The target, a predicted Fe-Mo cluster-binding protein of the NifX family from Eubacteriales, poses a problem of mixed chemistry. Acidic and basic side chains lie among small polar groups and nonpolar spots, and an antibody Fv must suit them all in a single pose. Every structure and every effect on binding described here comes from a prediction model, not a laboratory measurement.

Target: MDKTLVAVASSDGIVVNNHFGKASKFYIYSIDDDDVSFKEIRNLTPVCEAGNHDEEKLESNLKALSDCEYLLVSKIGFGAQSKAEAFGIEAFEIPGIIEDSIEQMIKYIKIKELFK

Starting Fv: VH: QVQLTESGPGLVAPSQSLSITCTVSGFLLSKKEVHWVRQPPGKGLEWLVVITVKGKAEYNSALKSRLSISKDNSKSQVFLKMNSLQTDDTAMYYCARQNNFDYWGQGTTLTVSS VL: DIELTQSPATLSVTPGDSVSLSCRASQSVNSLLHWYQQKSHESPRLLIKYASTLESGIPSRFSGSGSGTDFTLSINSVETEDFGMYFCQQGFSWPETFGGGTKLEIK

The predicted pose of the binder on its target:
């Protein structure tokens, strides 16, 4: 069975604290039922919204996360969220301590599966 | 457990069309994208096309006029069609998963010969 | 299109030697550079993803480094099973492209 991966936008590896467009570090976690384990850090060039929008950078950053089913950020724009879905990534805005934010995401996903 | 399997006609005459199918298991086509890559005998790899999770296609511009891709999520199948075949389209055709090609099929050989 | 130039084209080595293979991109691909091994009559096999992350099940003697335009695949103490072709691939922009390959052969 393929394991579920979640990417977390974080500057410090402790809290979910980055807007997707400004994030340069993504902490990758593996989820196996309720077991959560850290896998790796991916360093990406931020999708800068200050001054110039860069669609190519948005797509390249989403490609670099496309093996992850879920993305945790403090904030993500509707357009970026829609584009993430094209890459198979469901984004969640759940700031807070990473462990708590992942737990909260898992609870939401389980509830959503009940109403599938 | 993740597996991709290509199937195709093997031998086709010039000017005809190719249809090949990639059948996948161990993952959902609604969650992972699939690419087609070919390799002429004794040569390097050439990227052809991707079909995204939402079914949008992006083609290699050099071949775009002759290629089309579609998929059926419920059958776990991806379909590649190539028109106006020429002898230099002779190659091994692979399907591969995701942008980092973490899983490849075994490939299917296409020979274009009269 | 982003051109990937691999060098050298051929490396002839003795088992136990350590080697480095180069892949240079014509423009930045950030860390979206992946490495594959292909043995005769086999499909390519992912070795290194995102420039430096070892794929599950790949021996630790393989490693990758670099970002932007210059990338290196290293094999520490080559084993007889390592001989074959090695390709780099960029996933940064469509069309995705591959390098021309480096043949690793026994001396």
């Amino acid at each position: 069975m393929d394991k579920t991966l979640v990417a977390v936008a974080s500057s410090d590896g402790i809290v979910v604290n980055n807007h997707f467009g400004k994030a340069s570090k993504f902490y990758i976690y593996s989820i196996d039922d309720d077991d959560v384990s850290f896998k790796e850090i991916r360093n990406l060039t931020p999708v800068c919204e200050a001054g110039n929008h860069d669609e190519e950078k948005l797509e390249s950053n989403l490609k670099a996360l496309s093996d992850c089913e879920y993305l945790l950020v403090s904030k993500i724009g509707f357009g970026a969220q829609s584009k993430a879905e094209a890459f198979g990534i469901e984004a969640f805005e759940i700031p807070g301590i990473i462990e708590d934010s992942i737990e909260q995401m898992i609870k939401y996903i389980k509830i959503k599966e009940l109403f599938k | 457990q993740v597996q991709l399997t290509e199937s195709g006609p093997g031998l086709v005459a010039p000017s005809q069309s190719l249809s090949i199918t990639c059948t996948v298991s161990g993952f959902l086509l609604s969650k992972k994208e699939v690419h087609w890559v070919r390799q002429p005998p004794g040569k390097g790899l050439e990227w052809l096309v991707v079909i995204t999770v939402k079914g949008k296609a992006e083609y290699n511009s050099a071949l775009k006029s002759r290629l089309s891709i579609s998929k059926d999520n419920s059958k776990s199948q991806v379909f590649l069609k190539m028109n106006s075949l020429q002898t230099d389209d002779t190659a091994m055709y692979y399907c591969a998963r995701q942008n980092n090609f973490d899983y490849w099929g075994q490939g299917t050989t296409l020979t274009v010969s009269s | 299109d982003i051109e990937l130039t691999q060098s050298p084209a051929t490396l002839s080595v003795t088992p136990g030697d350590s080697v480095s293979l180069s892949c240079r991109a014509s423009q930045s691909v950030n860390s979206l550079l992946h490495w594959y091994q292909q043995k005769s009559h086999e499909s390519p096999r992912l070795l290194i993803k995102y420039a430096s992350t070892l794929e599950s099940g790949i021996p630790s003697r393989f490693s990758g480094s670099g970002s932007g335009t210059d990338f290196t695949l290293s094999i520490n103490s080559v084993e007889t099973e390592d001989f074959g072709m090695y390709f780099c691939q960029q996933g940064f922009s469509w069309p995705e492209t591959f390098g021309g390959g480096t043949k690793l052969e026994i001396k």

Numbering is sequential along each chain. Antibody positions are marked heavy-chain or light-chain, and the residues they contact belong to the target.

## Mutant 1: light-chain 30, 32 and 50

Q: Light-chain Asn30 hydrogen-bonds to Thr45, Leu32 rests against Lys63 and Ala64, and Tyr50 lies on Arg42 and Ala64. How does the starting design respond to N30M, L32Q and Y50S?

A: The modelled interface deteriorates sharply, and no reliable pose emerges. Losing a hydrogen-bonding amide and two packing groups at once may be too much, but their shares cannot be separated.

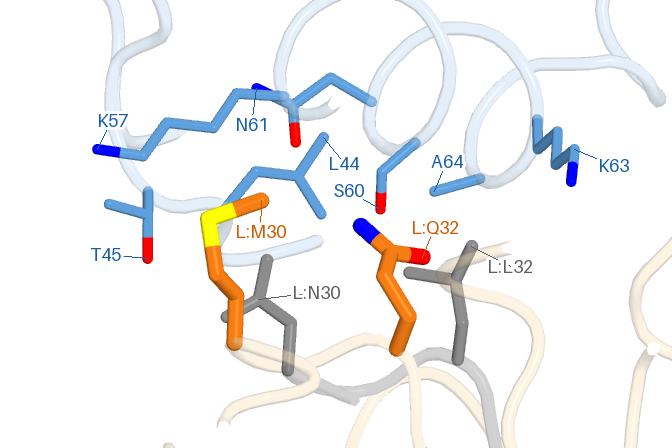
Light-chain L32Q and N30M near target Thr45, Lys63 and Ala64, with old side chains gray, new ones orange and target residues blue. In every panel, a dashed line is a polar contact in that particular model; the description keeps to bonds found in a majority of the models.

## Mutant 2: heavy-chain 99, light-chain 30 and 31

Q: Heavy-chain Asn99 grazes Lys63 and Ser66, light-chain Asn30 bonds to Thr45, and light-chain Ser31 brushes Asn43. What follows from heavy-chain N99S with light-chain N30L and S31R?

A: This mutant scores far below the start and cannot be placed with confidence. Leucine, like methionine, lacks a side-chain group to hydrogen-bond with Thr45, which may contribute.

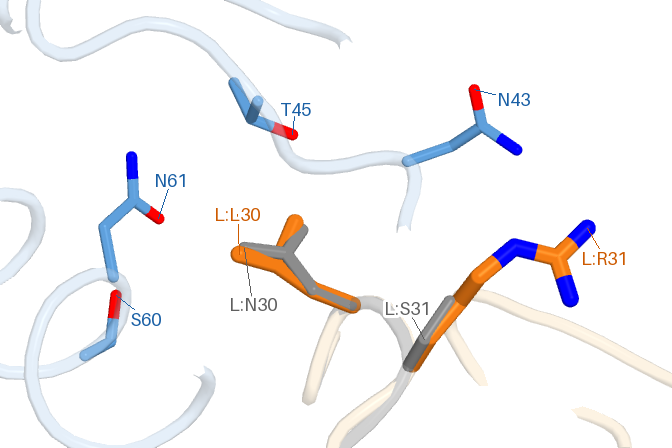
Light-chain N30L and S31R, laid onto the earlier pose, near target Asn43 and Thr45.

## Mutant 3: heavy-chain 54, light-chain 92

Q: Heavy-chain Lys54 lies against Glu85 and Ala86. Light-chain Phe92 covers Ser60, and its backbone hydrogen-bonds to Lys63. What do heavy-chain K54F and light-chain F92S do?

A: They are predicted to impair binding, and the pose becomes uncertain. Serine may cover too little of Ser60, or the new ring may fit poorly near Ala86.

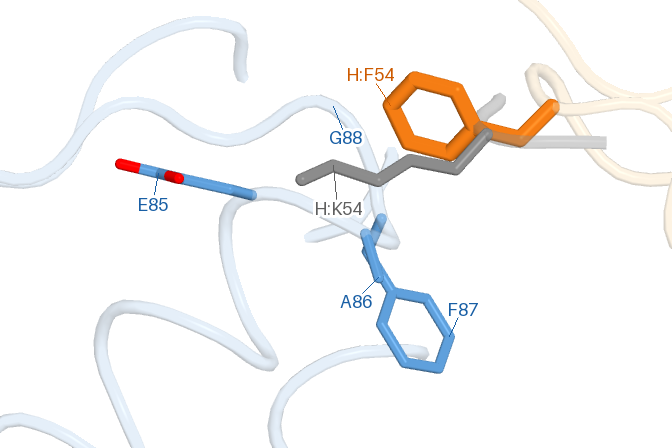
Heavy-chain K54F near target Glu85, Ala86 and Phe87.

## Mutant 4: light-chain 50 and 93

Q: Light-chain Tyr50 contacts Arg42 and Ala64, while Ser93 only skims Glu56 and Lys63. How does Y50H with S93R fare?

A: It is less likely to bind than the start, by the model, which settles on no pose. Histidine offers a smaller ring, and arginine could repel Lys63; either might be responsible.

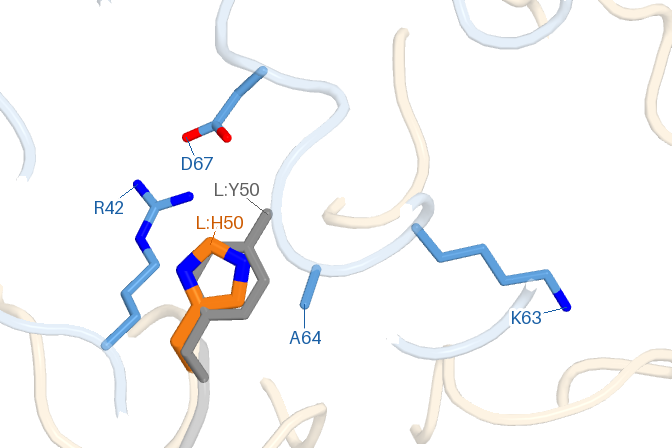
Light-chain Y50H near target Arg42 and Ala64.

## Mutant 5: light-chain 50 and 53

Q: In CDR-L2, light-chain Tyr50 sits on Arg42 and Ala64, and Thr53 on Glu40. What happens with Y50W and T53H?

A: The mutant falls far below the start, with no dependable pose. Both side chains grow, so crowding against the target strand is a plausible cause.

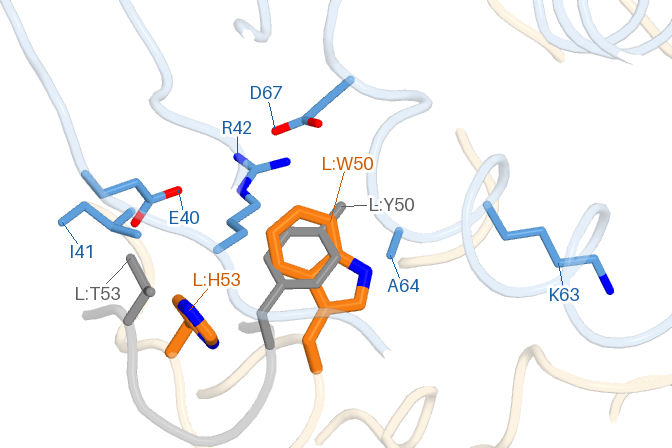
Light-chain Y50W and T53H near target Glu40, Arg42 and Ala64.

## Mutant 6: light-chain 32, 50 and 93

Q: Light-chain Leu32 and Tyr50 share Ala64 and also touch Lys63 and Arg42, respectively. Ser93 skims Glu56 and Lys63. What about L32I, Y50N and S93D?

A: Predicted binding suffers badly, and the pose is unresolved. Four different replacements of Tyr50 have now accompanied losses, suggesting that tyrosine suits this spot, though none is tested alone.

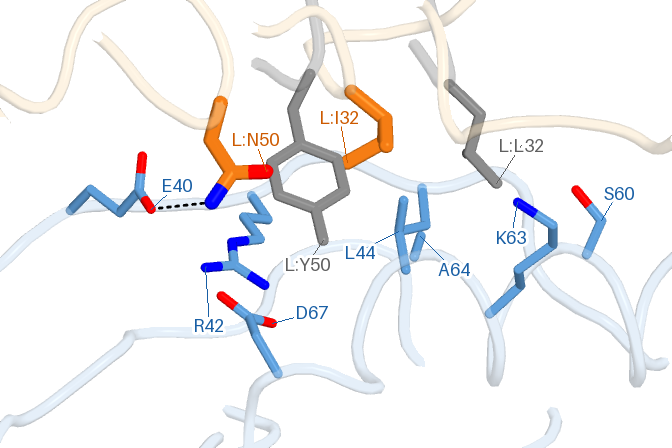
Light-chain Y50N and L32I near target Arg42, Lys63 and Ala64.

## Mutant 7: heavy-chain 32

Q: Heavy-chain Lys32, in CDR-H1, hydrogen-bonds to the backbone of Asp67. What does K32R do?

A: The modelled interface improves, making this the best design so far. Arginine keeps the backbone bond, packs against Asp67 and adds a salt bridge to Asp2, probably because its broad guanidinium group can serve several acceptors. Elsewhere, heavy-chain Phe27 meets Asp2, while light-chain Lys49 comes near the like-charged Arg42.

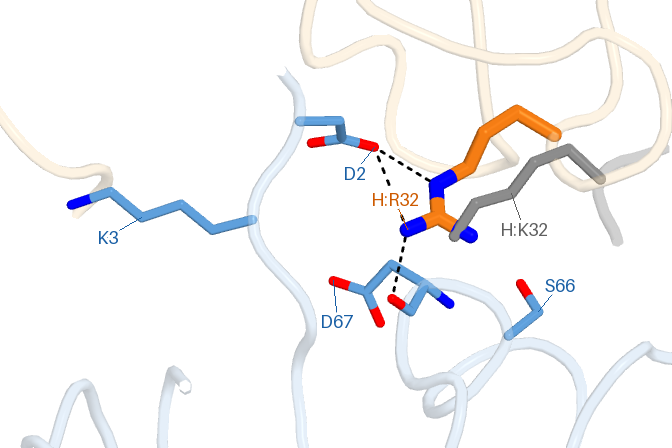
Heavy-chain K32R near target Asp2 and Asp67.

## Mutant 8: heavy-chain 32 and 97

Q: Heavy-chain Arg32 and Arg97 both form salt bridges with Asp2, and Arg32 also holds Asp67. How do R32Y and R97K compare?

A: They score far below the best design so far and yield no trustworthy pose. Tyrosine removes one charge and lysine reshapes the other, probably weakening the hold on Asp2.

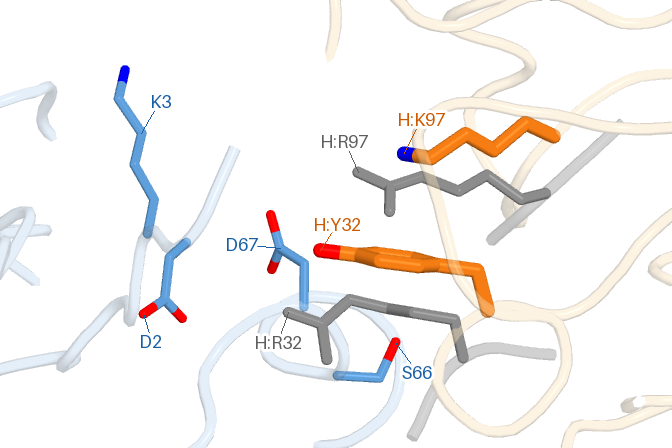
Heavy-chain R32Y and R97K near target Asp2 and Asp67.

## Mutant 9: light-chain 52

Q: Light-chain Ser52 makes no lasting contact with the target. What is the effect of S52N?

A: Predicted binding is essentially unchanged, and the mutation is not kept. Asparagine finds no steady partner either, so this position seems peripheral.

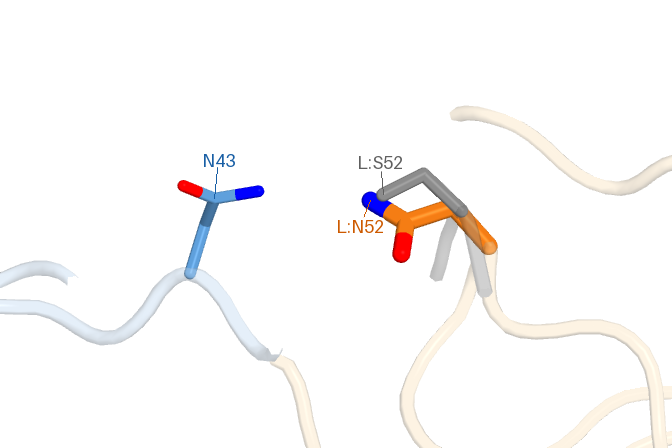
Light-chain S52N shown with target Asn43.

## Mutant 10: heavy-chain 54, light-chain 30

Q: Heavy-chain Lys54 now only grazes Glu85 and Ala86, while light-chain Asn30 hydrogen-bonds to Thr45 and Ser60. What comes of heavy-chain K54L with light-chain N30D?

A: The pair is predicted to improve binding, and both are carried forward. Leucine settles on Ala86. Aspartate bonds to the side chain and backbone of Thr45 and forms a salt bridge with Lys57. Adding charge while keeping asparagine's shape is a plausible benefit, but the credit cannot be divided.

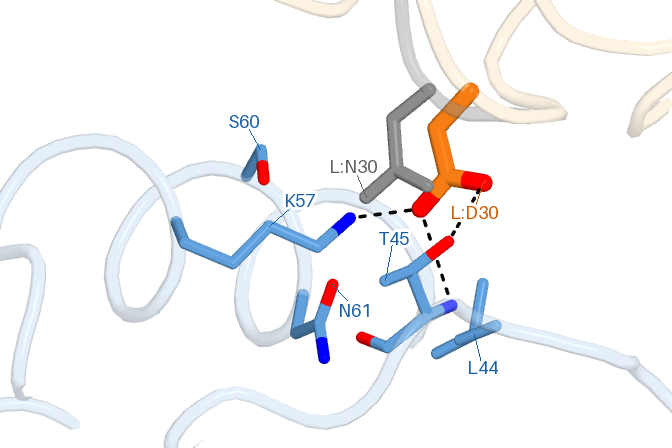
Light-chain N30D near target Thr45, Lys57 and Ser60.

## Mutant 11: heavy-chain 32 and 99

Q: Heavy-chain Arg32 pairs with Asp2, and Asn99 lightly touches Lys63 and Ser66. What do R32G and N99R bring?

A: The modelled interface deteriorates greatly, leaving no convincing pose. Glycine cannot make the salt bridge, and an arginine near Lys63 may add crowding and repulsion.

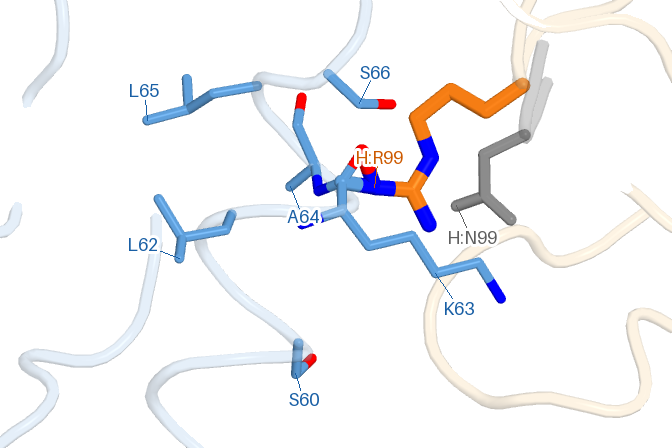
Heavy-chain N99R near target Lys63 and Ser66.

## Mutant 12: light-chain 32, 91 and 92

Q: Light-chain Leu32 lies on Ser60 and Ala64, Gly91 skims Lys63, and Phe92 covers Ser60 while its backbone bonds to Lys63. How do L32R, G91L and F92T fare?

A: This mutant is far less likely to bind, by the model. Arginine packs against Leu44, Ser60 and Ala64 and hydrogen-bonds to Ser60 and Asn61. Leucine scarcely meets the target, and threonine makes only a backbone bond to Ser60. Heavy-chain Gln98 and Asn99 gain contacts, but light-chain Asp30 loses its salt bridge to Lys57, perhaps because the new arginine disturbs it. More contacts need not mean a better design.

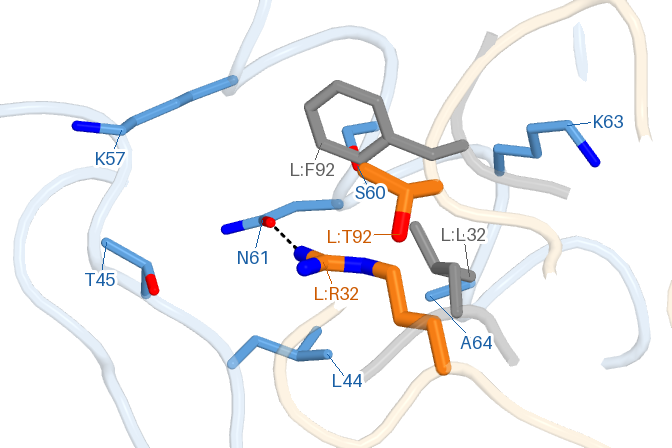
Light-chain L32R and F92T near target Lys57, Ser60, Asn61 and Ala64.

## Mutant 13: heavy-chain 32

Q: Heavy-chain Arg32 forms a salt bridge with Asp2. What does R32Y do by itself?

A: It is predicted to impair binding severely, and no firm pose is found. This mutation alone suffices for a large loss, supporting the inference that the position needs positive charge.

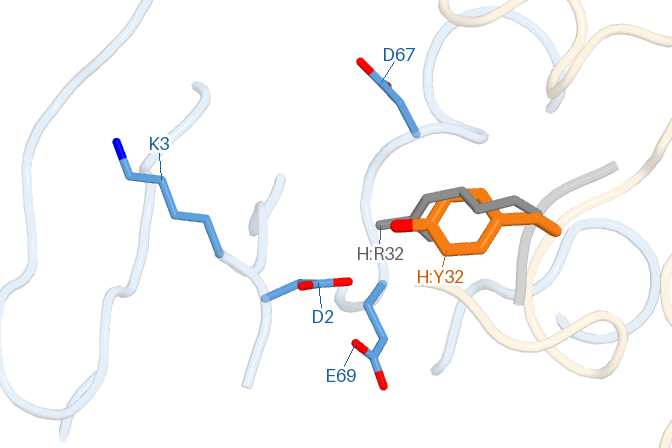
Heavy-chain R32Y near target Asp2, Asp67 and Glu69.

## Mutant 14: light-chain 92 and 96

Q: Light-chain Phe92 contacts Ser60 and, through its backbone, Lys63. Glu96 has no steady partner. What results from F92L and E96D?

A: The modelled interface improves greatly, and both mutations are kept. Leucine packs on Ser60 and makes a backbone bond to it, while aspartate forms a salt bridge with Lys63. The shorter acid may be better positioned, or leucine may make room for it.

Contacts also shift elsewhere. Heavy-chain Arg32 bonds to the Lys3 backbone, Gln98 trades the Ser66 backbone for packing on Asp67, and Val2 leaves Asp2. Light-chain Lys49 no longer crowds Arg42, although heavy-chain Glu58 approaches the like-charged Glu59.

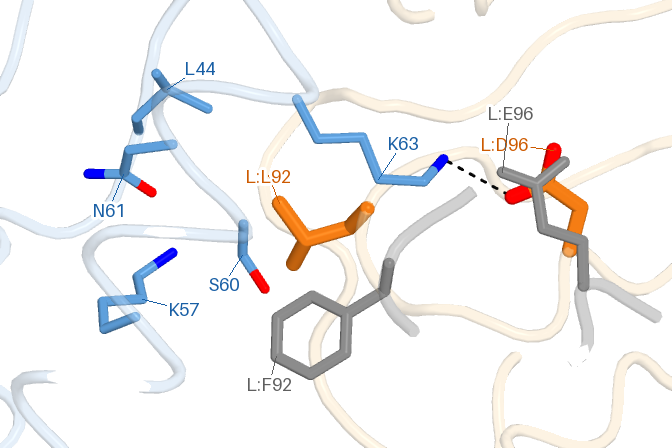
Light-chain F92L and E96D near target Ser60 and Lys63.

## Mutant 15: light-chain 30

Q: Light-chain Asp30 touches Leu44, hydrogen-bonds to Thr45 and pairs with Lys57. How does D30G compare?

A: It scores far below the best design so far. Glycine holds no steady contact, and light-chain Ser31 loses its packing on Asn43. The aspartate side chain appears to anchor this loop.

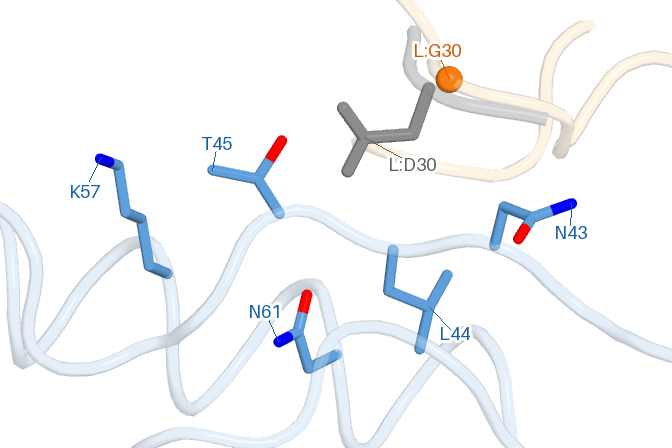
Light-chain D30G near target Asn43, Leu44, Thr45 and Lys57.

## Mutant 16: heavy-chain 52 and 100, light-chain 32

Q: Heavy-chain Thr52 and Asn100 just brush Ala86 and Asp67, respectively, and light-chain Leu32 rests on Leu44 and Ala64. What follows from heavy-chain T52L and N100H with light-chain L32V?

A: The mutant is more likely to bind, by the model, and all three mutations are retained. Leucine reaches Phe87, histidine lies against Asp67, and valine keeps Ala64. Heavy-chain Val53 also meets Phe87, and Lys56 pairs with Glu59. Light-chain Tyr50 exchanges Glu40 and Asp67 for a bond to the Ala64 backbone, while Ser31 loses packing on Asn43. Better nonpolar cover of Phe87 may help, though no mutation is isolated.

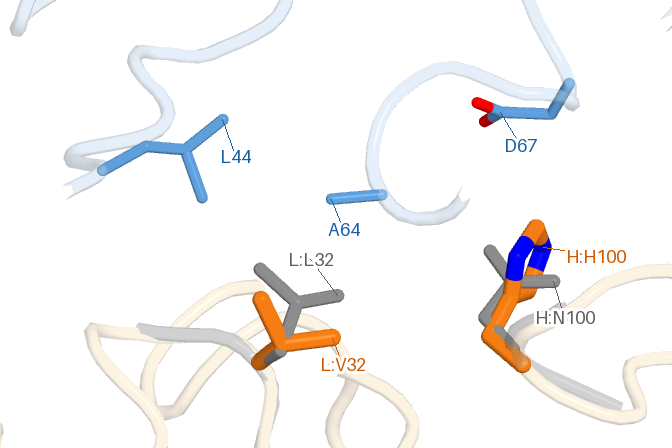
Light-chain L32V and heavy-chain N100H near target Leu44, Ala64 and Asp67.

## Mutant 17: light-chain 93

Q: Light-chain Ser93 sits at the fringe of Ser60 and Lys63. What does S93D do?

A: The mutant scores level with the best design so far and is set aside. Aspartate gains a hydrogen bond to Ser60, which may merely replace one with water.

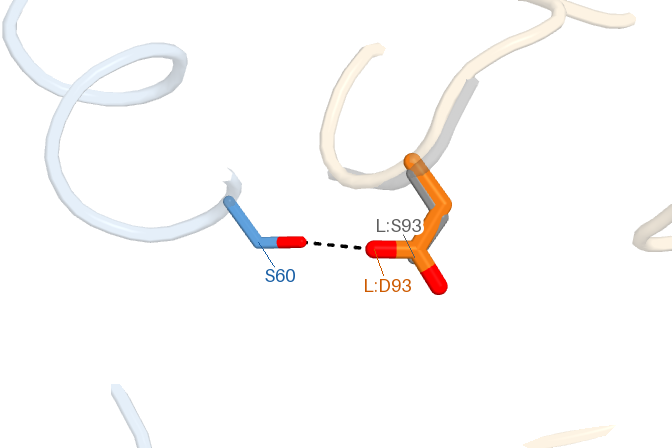
Light-chain S93D near target Ser60.

## Mutant 18: heavy-chain 98

Q: Heavy-chain Gln98 rests against Asp67. How does Q98K fare?

A: The modelled interface is about as good as before, so glutamine stays. Lysine forms a salt bridge with Asp2, and heavy-chain Arg32 bonds to the Asp67 backbone. However, heavy-chain Asp102 comes close to Asp2, and that repulsion may offset the gain.

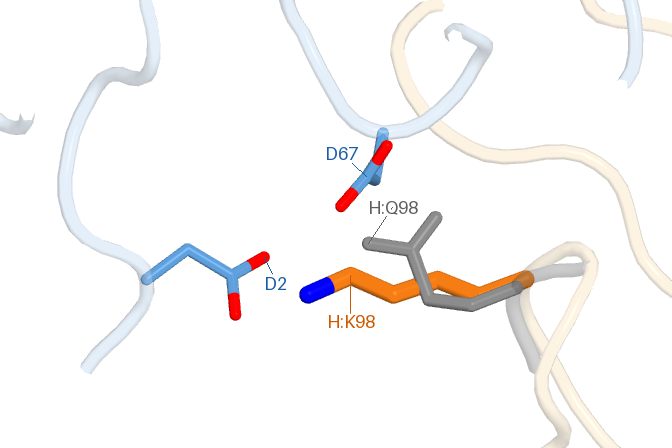
Heavy-chain Q98K near target Asp2 and Asp67.

## What this target asks of a binder

The best design overall is mutant 16, which scores far above the start and has a confidently predicted interface. It carries heavy-chain K32R, T52L, K54L and N100H, and light-chain N30D, L32V, F92L and E96D.

Final Fv: VH: QVQLTESGPGLVAPSQSLSITCTVSGFLLSKREVHWVRQPPGKGLEWLVVILVLGKAEYNSALKSRLSISKDNSKSQVFLKMNSLQTDDTAMYYCARQNHFDYWGQGTTLTVSS VL: DIELTQSPATLSVTPGDSVSLSCRASQSVDSVLHWYQQKSHESPRLLIKYASTLESGIPSRFSGSGSGTDFTLSINSVETEDFGMYFCQQGLSWPDTFGGGTKLEIK

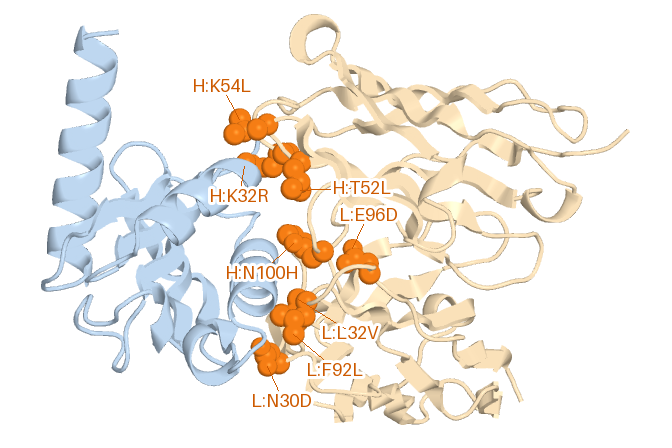
The final complex, with the target pale blue, the binder pale orange and side chains that differ from the start as orange spheres.

The predictions favor charges matched to each patch. Single mutations give the clearest evidence at two positions: heavy-chain 32 prefers arginine, which finally pairs with Asp2 and Glu69, and light-chain 30 is well served by aspartate facing Thr45 and Lys57. Heavy-chain Arg97 also binds Asp2 in the model, and light-chain Asp96 pairs with Lys63.

With less certainty, since these changes come in groups, they favor aliphatic side chains for packing: heavy-chain Leu52, Val53 and Leu54 over the stretch from Glu85 to Gly88, light-chain Val32 on Ala64, and light-chain Leu92 on Ser60. They also favor heavy-chain His100 against Asp67 and keeping light-chain Tyr50 against Arg42.

The predictions argue against removing the charge at heavy-chain 32, putting glycine or nonpolar residues at light-chain 30, and probably against adding arginines near Lys57 and Lys63. Extra polar contacts from light-chain 93 or heavy-chain 98 bring no evident predicted gain.